The target is a DUF1573 domain-containing protein from an unclassified Alistipes, and the sequence used here may be just one domain of it. The binding site is formed mostly by β-strands, with a few neighbouring loop residues. The binder is a 126-residue nanobody.

Target sequence: MHGSTDTLRFGRLGSGEIAVLRFQLENTSAKPLVILSTQRSCGCISLDHDAQPLAPGQARTLEMTFDSRGEYGWQLKRMDLILSGAQKPLRIFVEADIE

Starting nanobody: QVQLVESGGGLVQAGGSLRLSCAASGRTISNYDVGWFRQAPGKEREIVGAILRLGGSTYYADSVRGRVTISRDYAQNTVYLQMNSLKPEDTAVYYCAAPRQLGNYSRIIPENFAYWGQGTQVTVSS

This is the structural model for those sequences.
Amino acid sequence: MHGSTDTLRFGRLGSGEIAVLRFQLENTSAKPLVILSTQRSCGCISLDHDAQPLAPGQARTLEMTFDSRGEYGWQLKRMDLILSGAQKPLRIFVEADIE
Amino acid sequence: QVQLVESGGGLVQAGGSLRLSCAASGRTISNYDVGWFRQAPGKEREIVGAILRLGGSTYYADSVRGRVTISRDYAQNTVYLQMNSLKPEDTAVYYCAAPRQLGNYSRIIPENFAYWGQGTQVTVSS
Repeated sequence: MHGSTDTLRFGRLGSGEIAVLRFQLENTSAKPLVILSTQRSCGCISLDHDAQPLAPGQARTLEMTFDSRGEYGWQLKRMDLILSGAQKPLRIFVEADIE
Repeated sequence: QVQLVESGGGLVQAGGSLRLSCAASGRTISNYDVGWFRQAPGKEREIVGAILRLGGSTYYADSVRGRVTISRDYAQNTVYLQMNSLKPEDTAVYYCAAPRQLGNYSRIIPENFAYWGQGTQVTVSS
């Protein structure tokens, strides 16, 4: 279990606005956790991460950025985190309603 | 409370460069997202760019992308805006600003920034 952050909701944004949402990634496994890479469904979202291992039971604050330039209406995007020792990526959905 | 003071503005020829400084006191600047904004006469204040507090990621407005760089100096408690290839359209008063250190969500727009410097004038002659 990777915590309760399966959807990050940015709410309403004006078109062209940039927003950031900070959330916790918790290592609930018995092994150190490393974010090896990210894969995203849209260049409009980004997540800055480092390669520092996250010890079992520890959490780290991450930042998800939504760049709404060129977007309108309801948006659902996907960010996959490729994690050390995991066969499936951790999938994070990103939701916003762009006016 | 953090207090911010901009410096480094002045008159420069088109194509020239300037480095603006945003010196912070009262609090450590690296604990804040810091935005650079500008306001030309008769126009609304607009974002130039920002540097985020946790990873130091930067964002730049399309009008300045490729010509500006934002950086931090922890020892000097200062954020810099390096501007290159300046154009007359870049003439404005430049401000650095920081939001309150509350919550985990922020829209990077002037209305969400609480602490503002007094501004420094940049004038680019043709």

Residues are numbered sequentially along each chain, not by an antibody convention. Every structure and binding change described here is a computed prediction, not a laboratory measurement.

In the starting model, the nanobody's CDR3 runs alongside a target strand, pairing backbone to backbone with I18, V20 and R22. CDR2 lies against those same target residues and reaches T61, E63 and R69. Each mutant is made from, and compared with, the baseline, meaning the best design so far. All mutations are in the nanobody.

What does S106V do in CDR3? It is expected to enhance affinity. Serine and valine both make the backbone hydrogen bond to the target's V20, so the contacts do not explain the gain. Valine's branched side chain generally favors an extended backbone, which may steady this strand-like stretch. S106V joins the baseline.

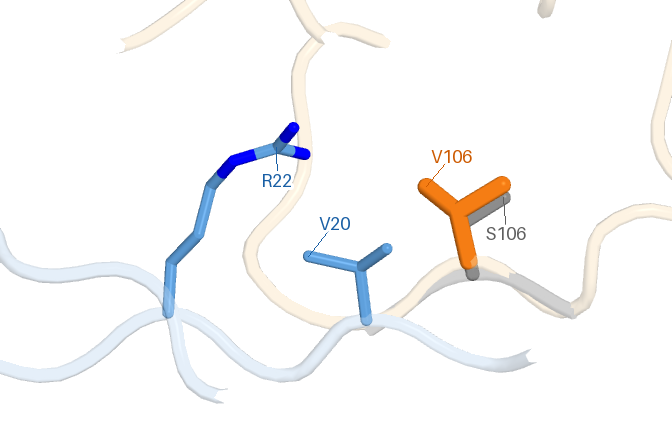
S106V near the target's V20 and R22, with the old side chain in gray, the new one in orange and target residues in blue. In every panel, a dashed line is a polar contact in that particular model; the text counts only contacts that most of the models share.

How does L54Y fare in CDR2? The mutant scores below the baseline. Like leucine, tyrosine rests against the target's R22, T61 and E63 and keeps a backbone hydrogen bond to E63. With the same partners on both sides, the cause is unclear, though the larger, rigid ring may fit less comfortably. L54 stays.

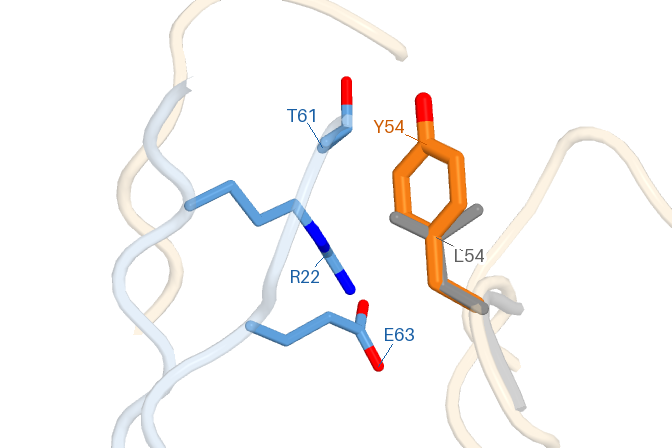
L54Y with the target's R22, T61 and E63.

What happens with Y59G, also in CDR2? Predicted affinity decreases sharply. In the current baseline, Y59 lies against the target's I18 and T65 and hydrogen-bonds to S46 and T65. With glycine, the nanobody cannot be placed on the target with confidence. Removing the side chain probably takes away support for this edge of the interface and may also loosen the nanobody's own backbone. The mutation is dropped.

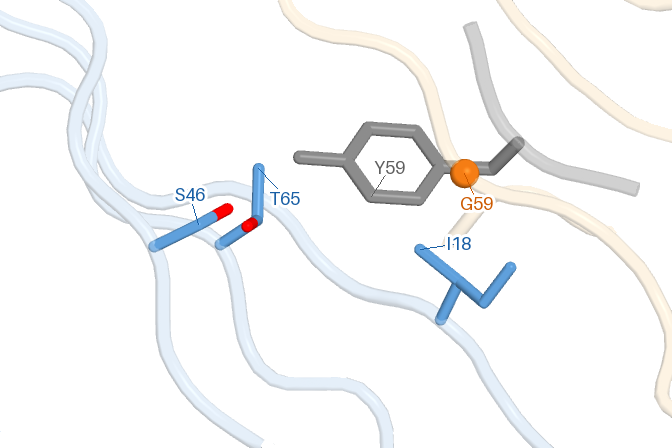
Y59G with the target's I18, S46 and T65.

What is the effect of R53Y in CDR2? It is expected to reduce affinity. The nanobody's R53 touches the target's R22, putting positive charges side by side. Tyrosine keeps the contact without that charge, and the nanobody's G103 gains a backbone hydrogen bond to R22. Both changes look helpful on paper, so the contacts leave the loss unexplained. R53 stays.

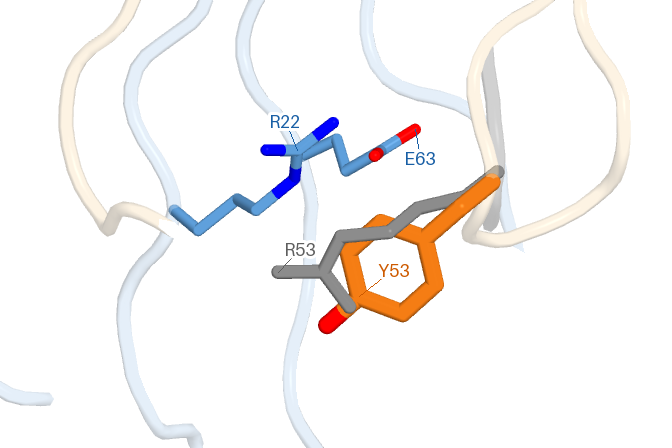
R53Y with the target's R22 and E63.

How does L54R compare? Predicted affinity decreases. Leucine's contacts with the target's R22, T61 and E63 disappear, along with the backbone hydrogen bond, and arginine finds no lasting partner, even with acidic E63 nearby. Taken with the tyrosine result, this suggests that a compact nonpolar side chain suits the spot better than a larger one. Leucine is kept.

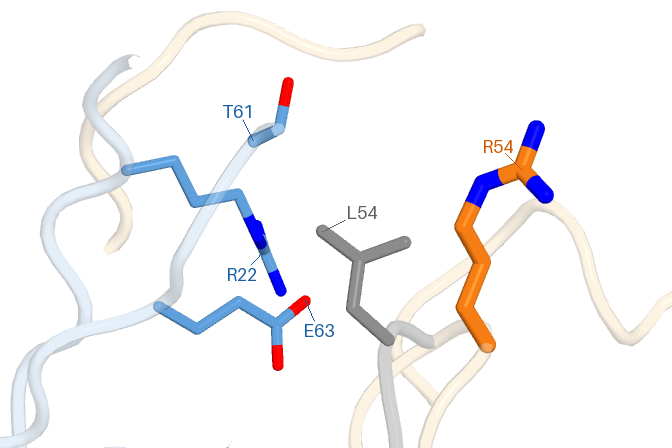
L54R with the target's R22, T61 and E63.

What do Y105H and V106T do together in CDR3? This mutant scores far below the baseline. Y105 nestles against the target's F10, A19 and L21 and hydrogen-bonds to the backbone of F10, whereas the smaller histidine touches only L21. Threonine at 106 preserves the backbone bond to V20. The contact changes point toward position 105, but neither mutation is tested alone, so the loss cannot be divided between them. Neither is kept.

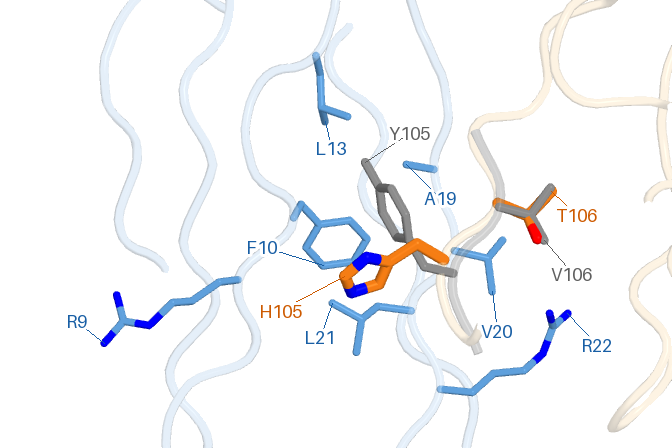
Y105H and V106T with target residues including F10, A19, V20 and L21.

What about Y105W on its own? It is expected to reduce affinity. Tryptophan still meets the target's F10 and L21, but gives up A19 and the hydrogen bond to the F10 backbone. Histidine lacks those same contacts, so an aromatic ring alone seems insufficient. Tyrosine probably has the right shape to cover the nonpolar patch while placing its hydroxyl at the target's backbone. Y105 stays.

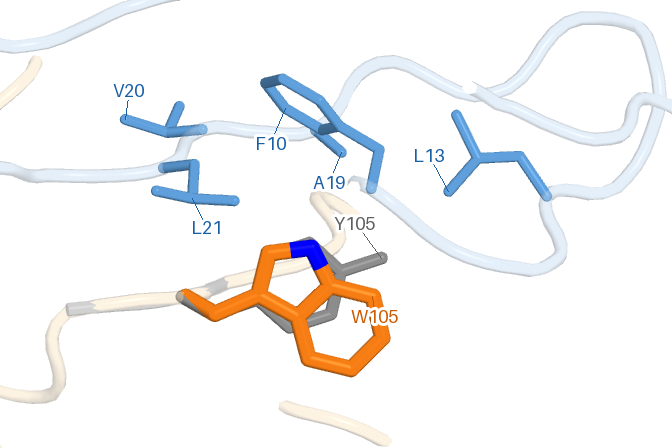
Y105W with the target's F10, L13, A19, V20 and L21.

How does the CDR2 pair L52K and L54Y fare? Predicted affinity decreases steeply. In the baseline, L52 touches the target's V20 and E63, while L54 covers R22, T61 and E63. The double mutant has no reliably modelled binding position. L54Y alone costs less, which suggests that lysine adds to the damage, perhaps by putting a charge against nonpolar V20. Both leucines remain.

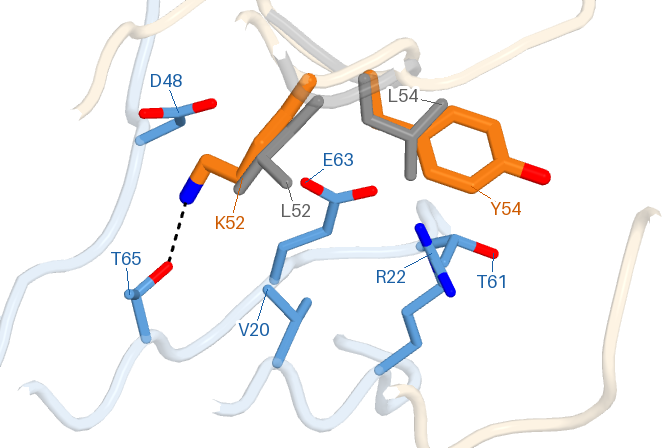
L52K and L54Y with target residues including V20, R22, T61 and E63.

What follows from N104K and I109L in CDR3? The mutant scores below the baseline. Lysine at 104 keeps the backbone pairing with the target's R22 but loses asparagine's close fit against that residue, and it brings a positive charge near an arginine. Leucine at 109 touches the target's E17 just as isoleucine does. The change at 104 is a plausible cause, though the pair cannot be separated. Both mutations are dropped.

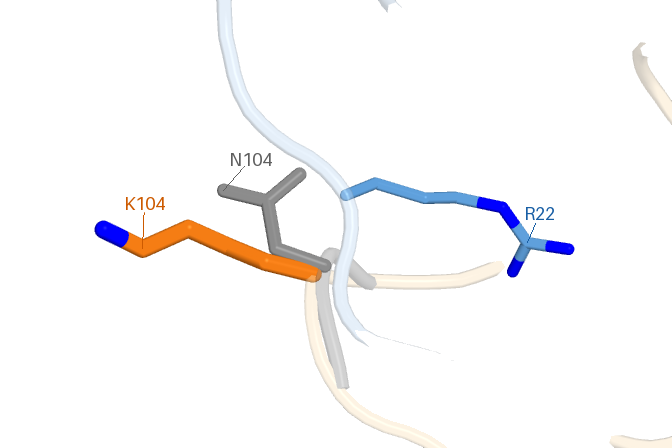
N104K with the target's R22.

What does L52V do in CDR2? It is expected to reduce affinity. The shorter valine still touches the target's E63 but no longer reaches V20. A new backbone hydrogen bond from the nanobody's G55 to E63 does not make up the difference. Together with the lysine-containing mutant, this suggests that position 52 needs both nonpolar character and enough reach to meet V20. L52 stays.

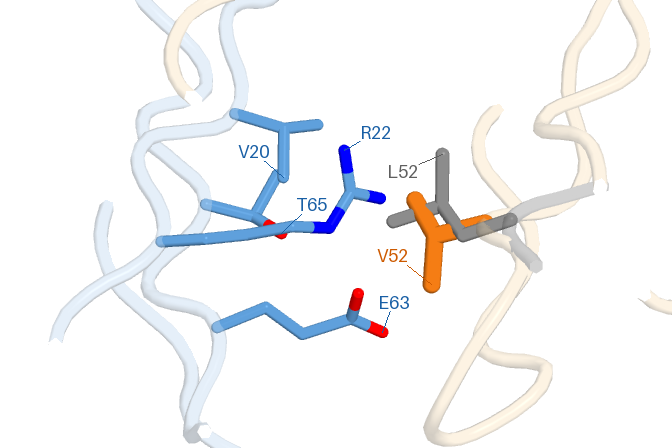
L52V with the target's V20, R22, E63 and T65.

How does R107Q fare in CDR3? Predicted affinity decreases. Arginine lies along the target's L13 and forms a salt bridge with E17. Glutamine keeps the L13 contact and exchanges the salt bridge for a hydrogen bond to the backbone of the target's R12. Losing a positive charge near acidic E17 may be the cost. Arginine is retained.

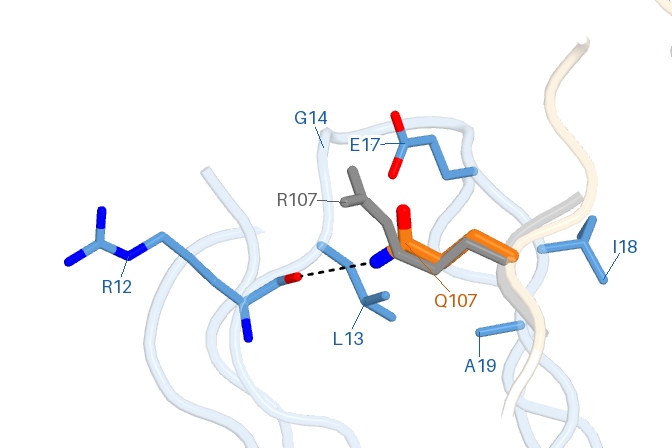
R107Q with target residues including R12, L13 and E17.

What is the result of R53D in CDR2? The mutant scores far below the baseline. Aspartate might seem a natural partner for the target's R22, but it only grazes R22 and E63 and forms no salt bridge. It may be too short, and its charge may sit poorly near the target's E63 and the nanobody's D33, which already pairs with R22. Neither substitution at 53 benefits from removing the apparent repulsion between arginines, and R53 stays.

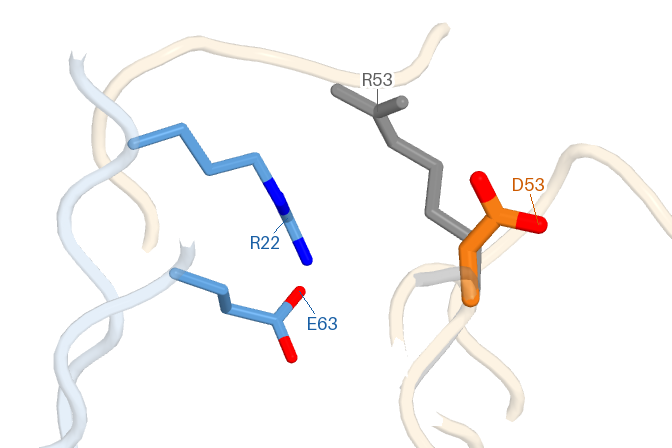
R53D with the target's R22 and E63.

What happens with R107G? It is expected to reduce affinity greatly. Glycine has no side chain to meet the target's L13 or E17, and the complex no longer settles into a dependable arrangement. Extra flexibility within the paired stretch of CDR3 could add to the loss. The baseline is unchanged.

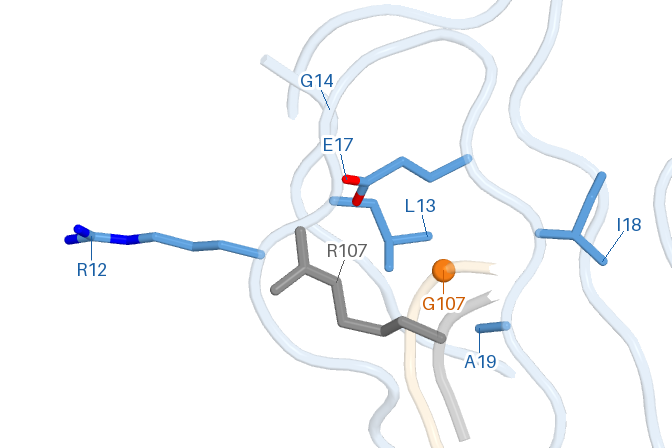
R107G with target residues including L13, G14 and E17.

And what about R107T? Predicted affinity decreases. Threonine touches the target's E17, but it cannot form a salt bridge and loses the contact with L13. Being short and neutral, it appears to offer neither the reach nor the charge of arginine. The mutation is not carried forward.

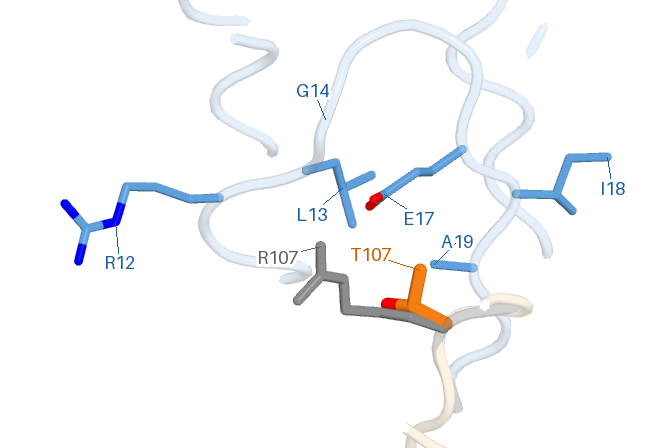
R107T with target residues including L13, E17 and I18.

What do L102T and I108L do together in CDR3? The mutant scores above the baseline. Position 102 has no persistent contact with the target as either leucine or threonine. At 108, leucine keeps isoleucine's backbone pairing and side-chain contact with the target's I18, while the nanobody's Y59 loses touch with I18. These contacts offer no clear reason for the gain. A subtly better fit at 108 or an effect of 102 on the loop is possible, and neither mutation can be credited alone. Both join S106V in the baseline.

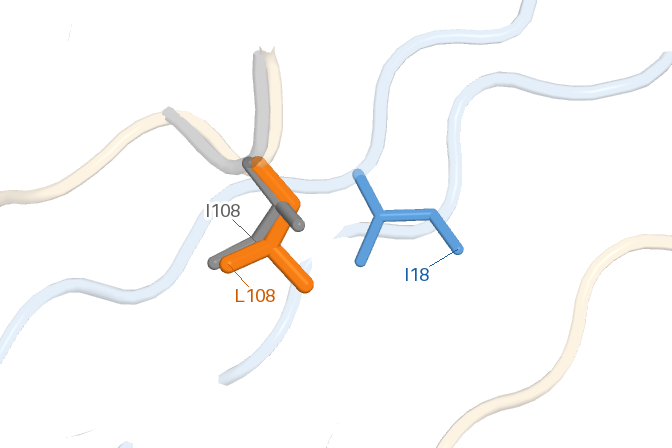
I108L with the target's I18.

How does R107K compare with this baseline? Predicted affinity is essentially unchanged. Lysine keeps the contact with the target's L13, loses the E17 salt bridge and hydrogen-bonds to the backbone of R12. These are the same contacts that glutamine makes, yet glutamine scores below its baseline. The likely lesson is that a long, positively charged side chain matters more than that particular salt bridge. With no gain, R107 stays.

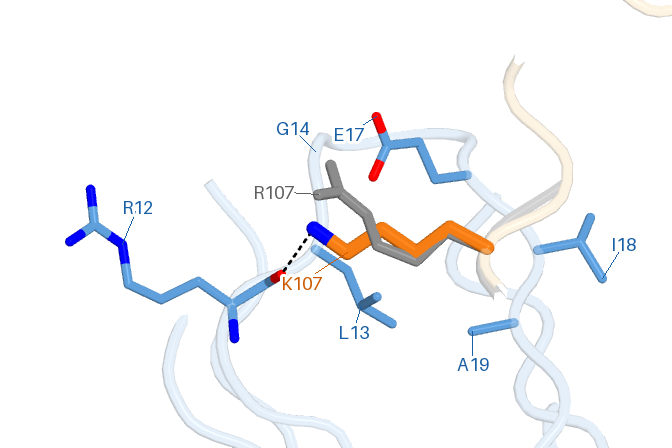
R107K with target residues including R12, L13 and E17.

What does Y59K do in CDR2? It is expected to enhance affinity. Lysine keeps tyrosine's hydrogen bond to the target's S46 and still lies against T65, giving up the hydrogen bond to T65 but adding a salt bridge with D48. In the framework, the nanobody's R65 gains a salt bridge with the target's D67, while the nanobody's Y60 loses its backbone hydrogen bond to R69. Unlike glycine, lysine can still span the gap, and its charge probably suits this acidic edge of the site. Y59K joins the baseline.

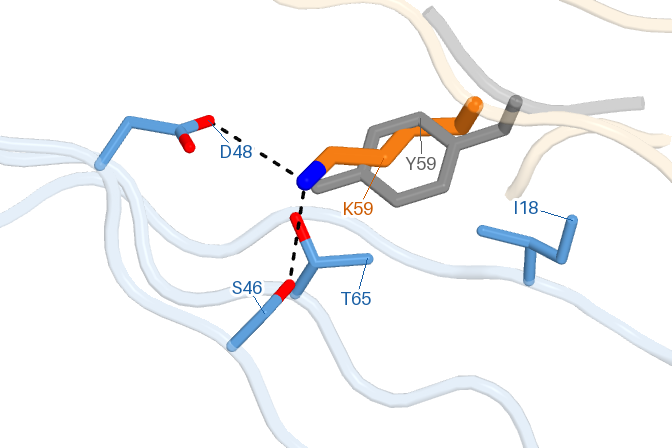
Y59K with the target's I18, S46, D48 and T65.

What happens with S57N and K59Y together in CDR2? The mutant scores below the baseline. Asparagine at 57 still touches the target's D48 but loses serine's hydrogen bond to it. The restored tyrosine lies against the target's I18 and D67 and hydrogen-bonds to D67 and R69, leaving behind lysine's contacts with S46, D48 and T65. The loss agrees with the earlier preference for lysine and suggests that polar bonds to D48 are valuable, although the share due to S57N is unknown. Neither mutation is kept.

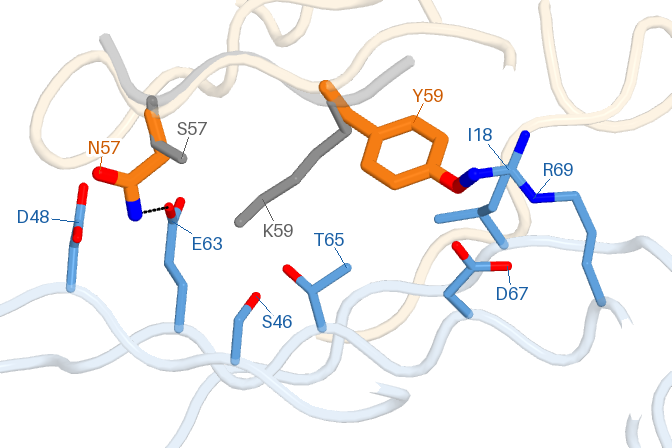
S57N and K59Y with target residues including S46, D48, D67 and R69.

The best design overall carries Y59K, L102T, S106V and I108L. It scores far above the starting nanobody, and its interface is predicted with confidence.

Final nanobody: QVQLVESGGGLVQAGGSLRLSCAASGRTISNYDVGWFRQAPGKEREIVGAILRLGGSTKYADSVRGRVTISRDYAQNTVYLQMNSLKPEDTAVYYCAAPRQTGNYVRLIPENFAYWGQGTQVTVSS

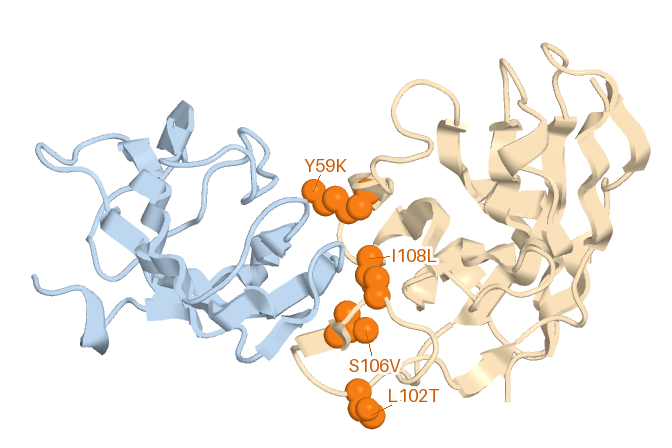
The final complex, with the target in pale blue, the nanobody in pale orange and the side chains that differ from the start as orange spheres.

For this target, the predictions favor a CDR3 whose positions 104, 106 and 108 pair backbone to backbone with the target's R22, V20 and I18. Valine is preferred to serine at 106, and in the final model it also rests against V20. Leucine at 108 is favored in combination with threonine at 102, and N104 and I109 are best left in place on present evidence. Position 105 calls for tyrosine, which covers the target's F10, A19 and L21 and bonds to the F10 backbone. Position 107 calls for a long, positive side chain, arginine or lysine, beside the target's L13 and E17.

In CDR2, the predictions favor leucine at 52 to reach the target's V20, leucine at 54 against T61 and E63, and arginine at 53 despite the neighbouring target R22. Lysine at 59, alongside serine at 57, engages the target's D48. The changes to avoid are glycine at 59 or 107, short or neutral residues at 107, aspartate or tyrosine at 53, tyrosine or arginine at 54, a shorter or probably a charged residue at 52, and other rings in place of Y105.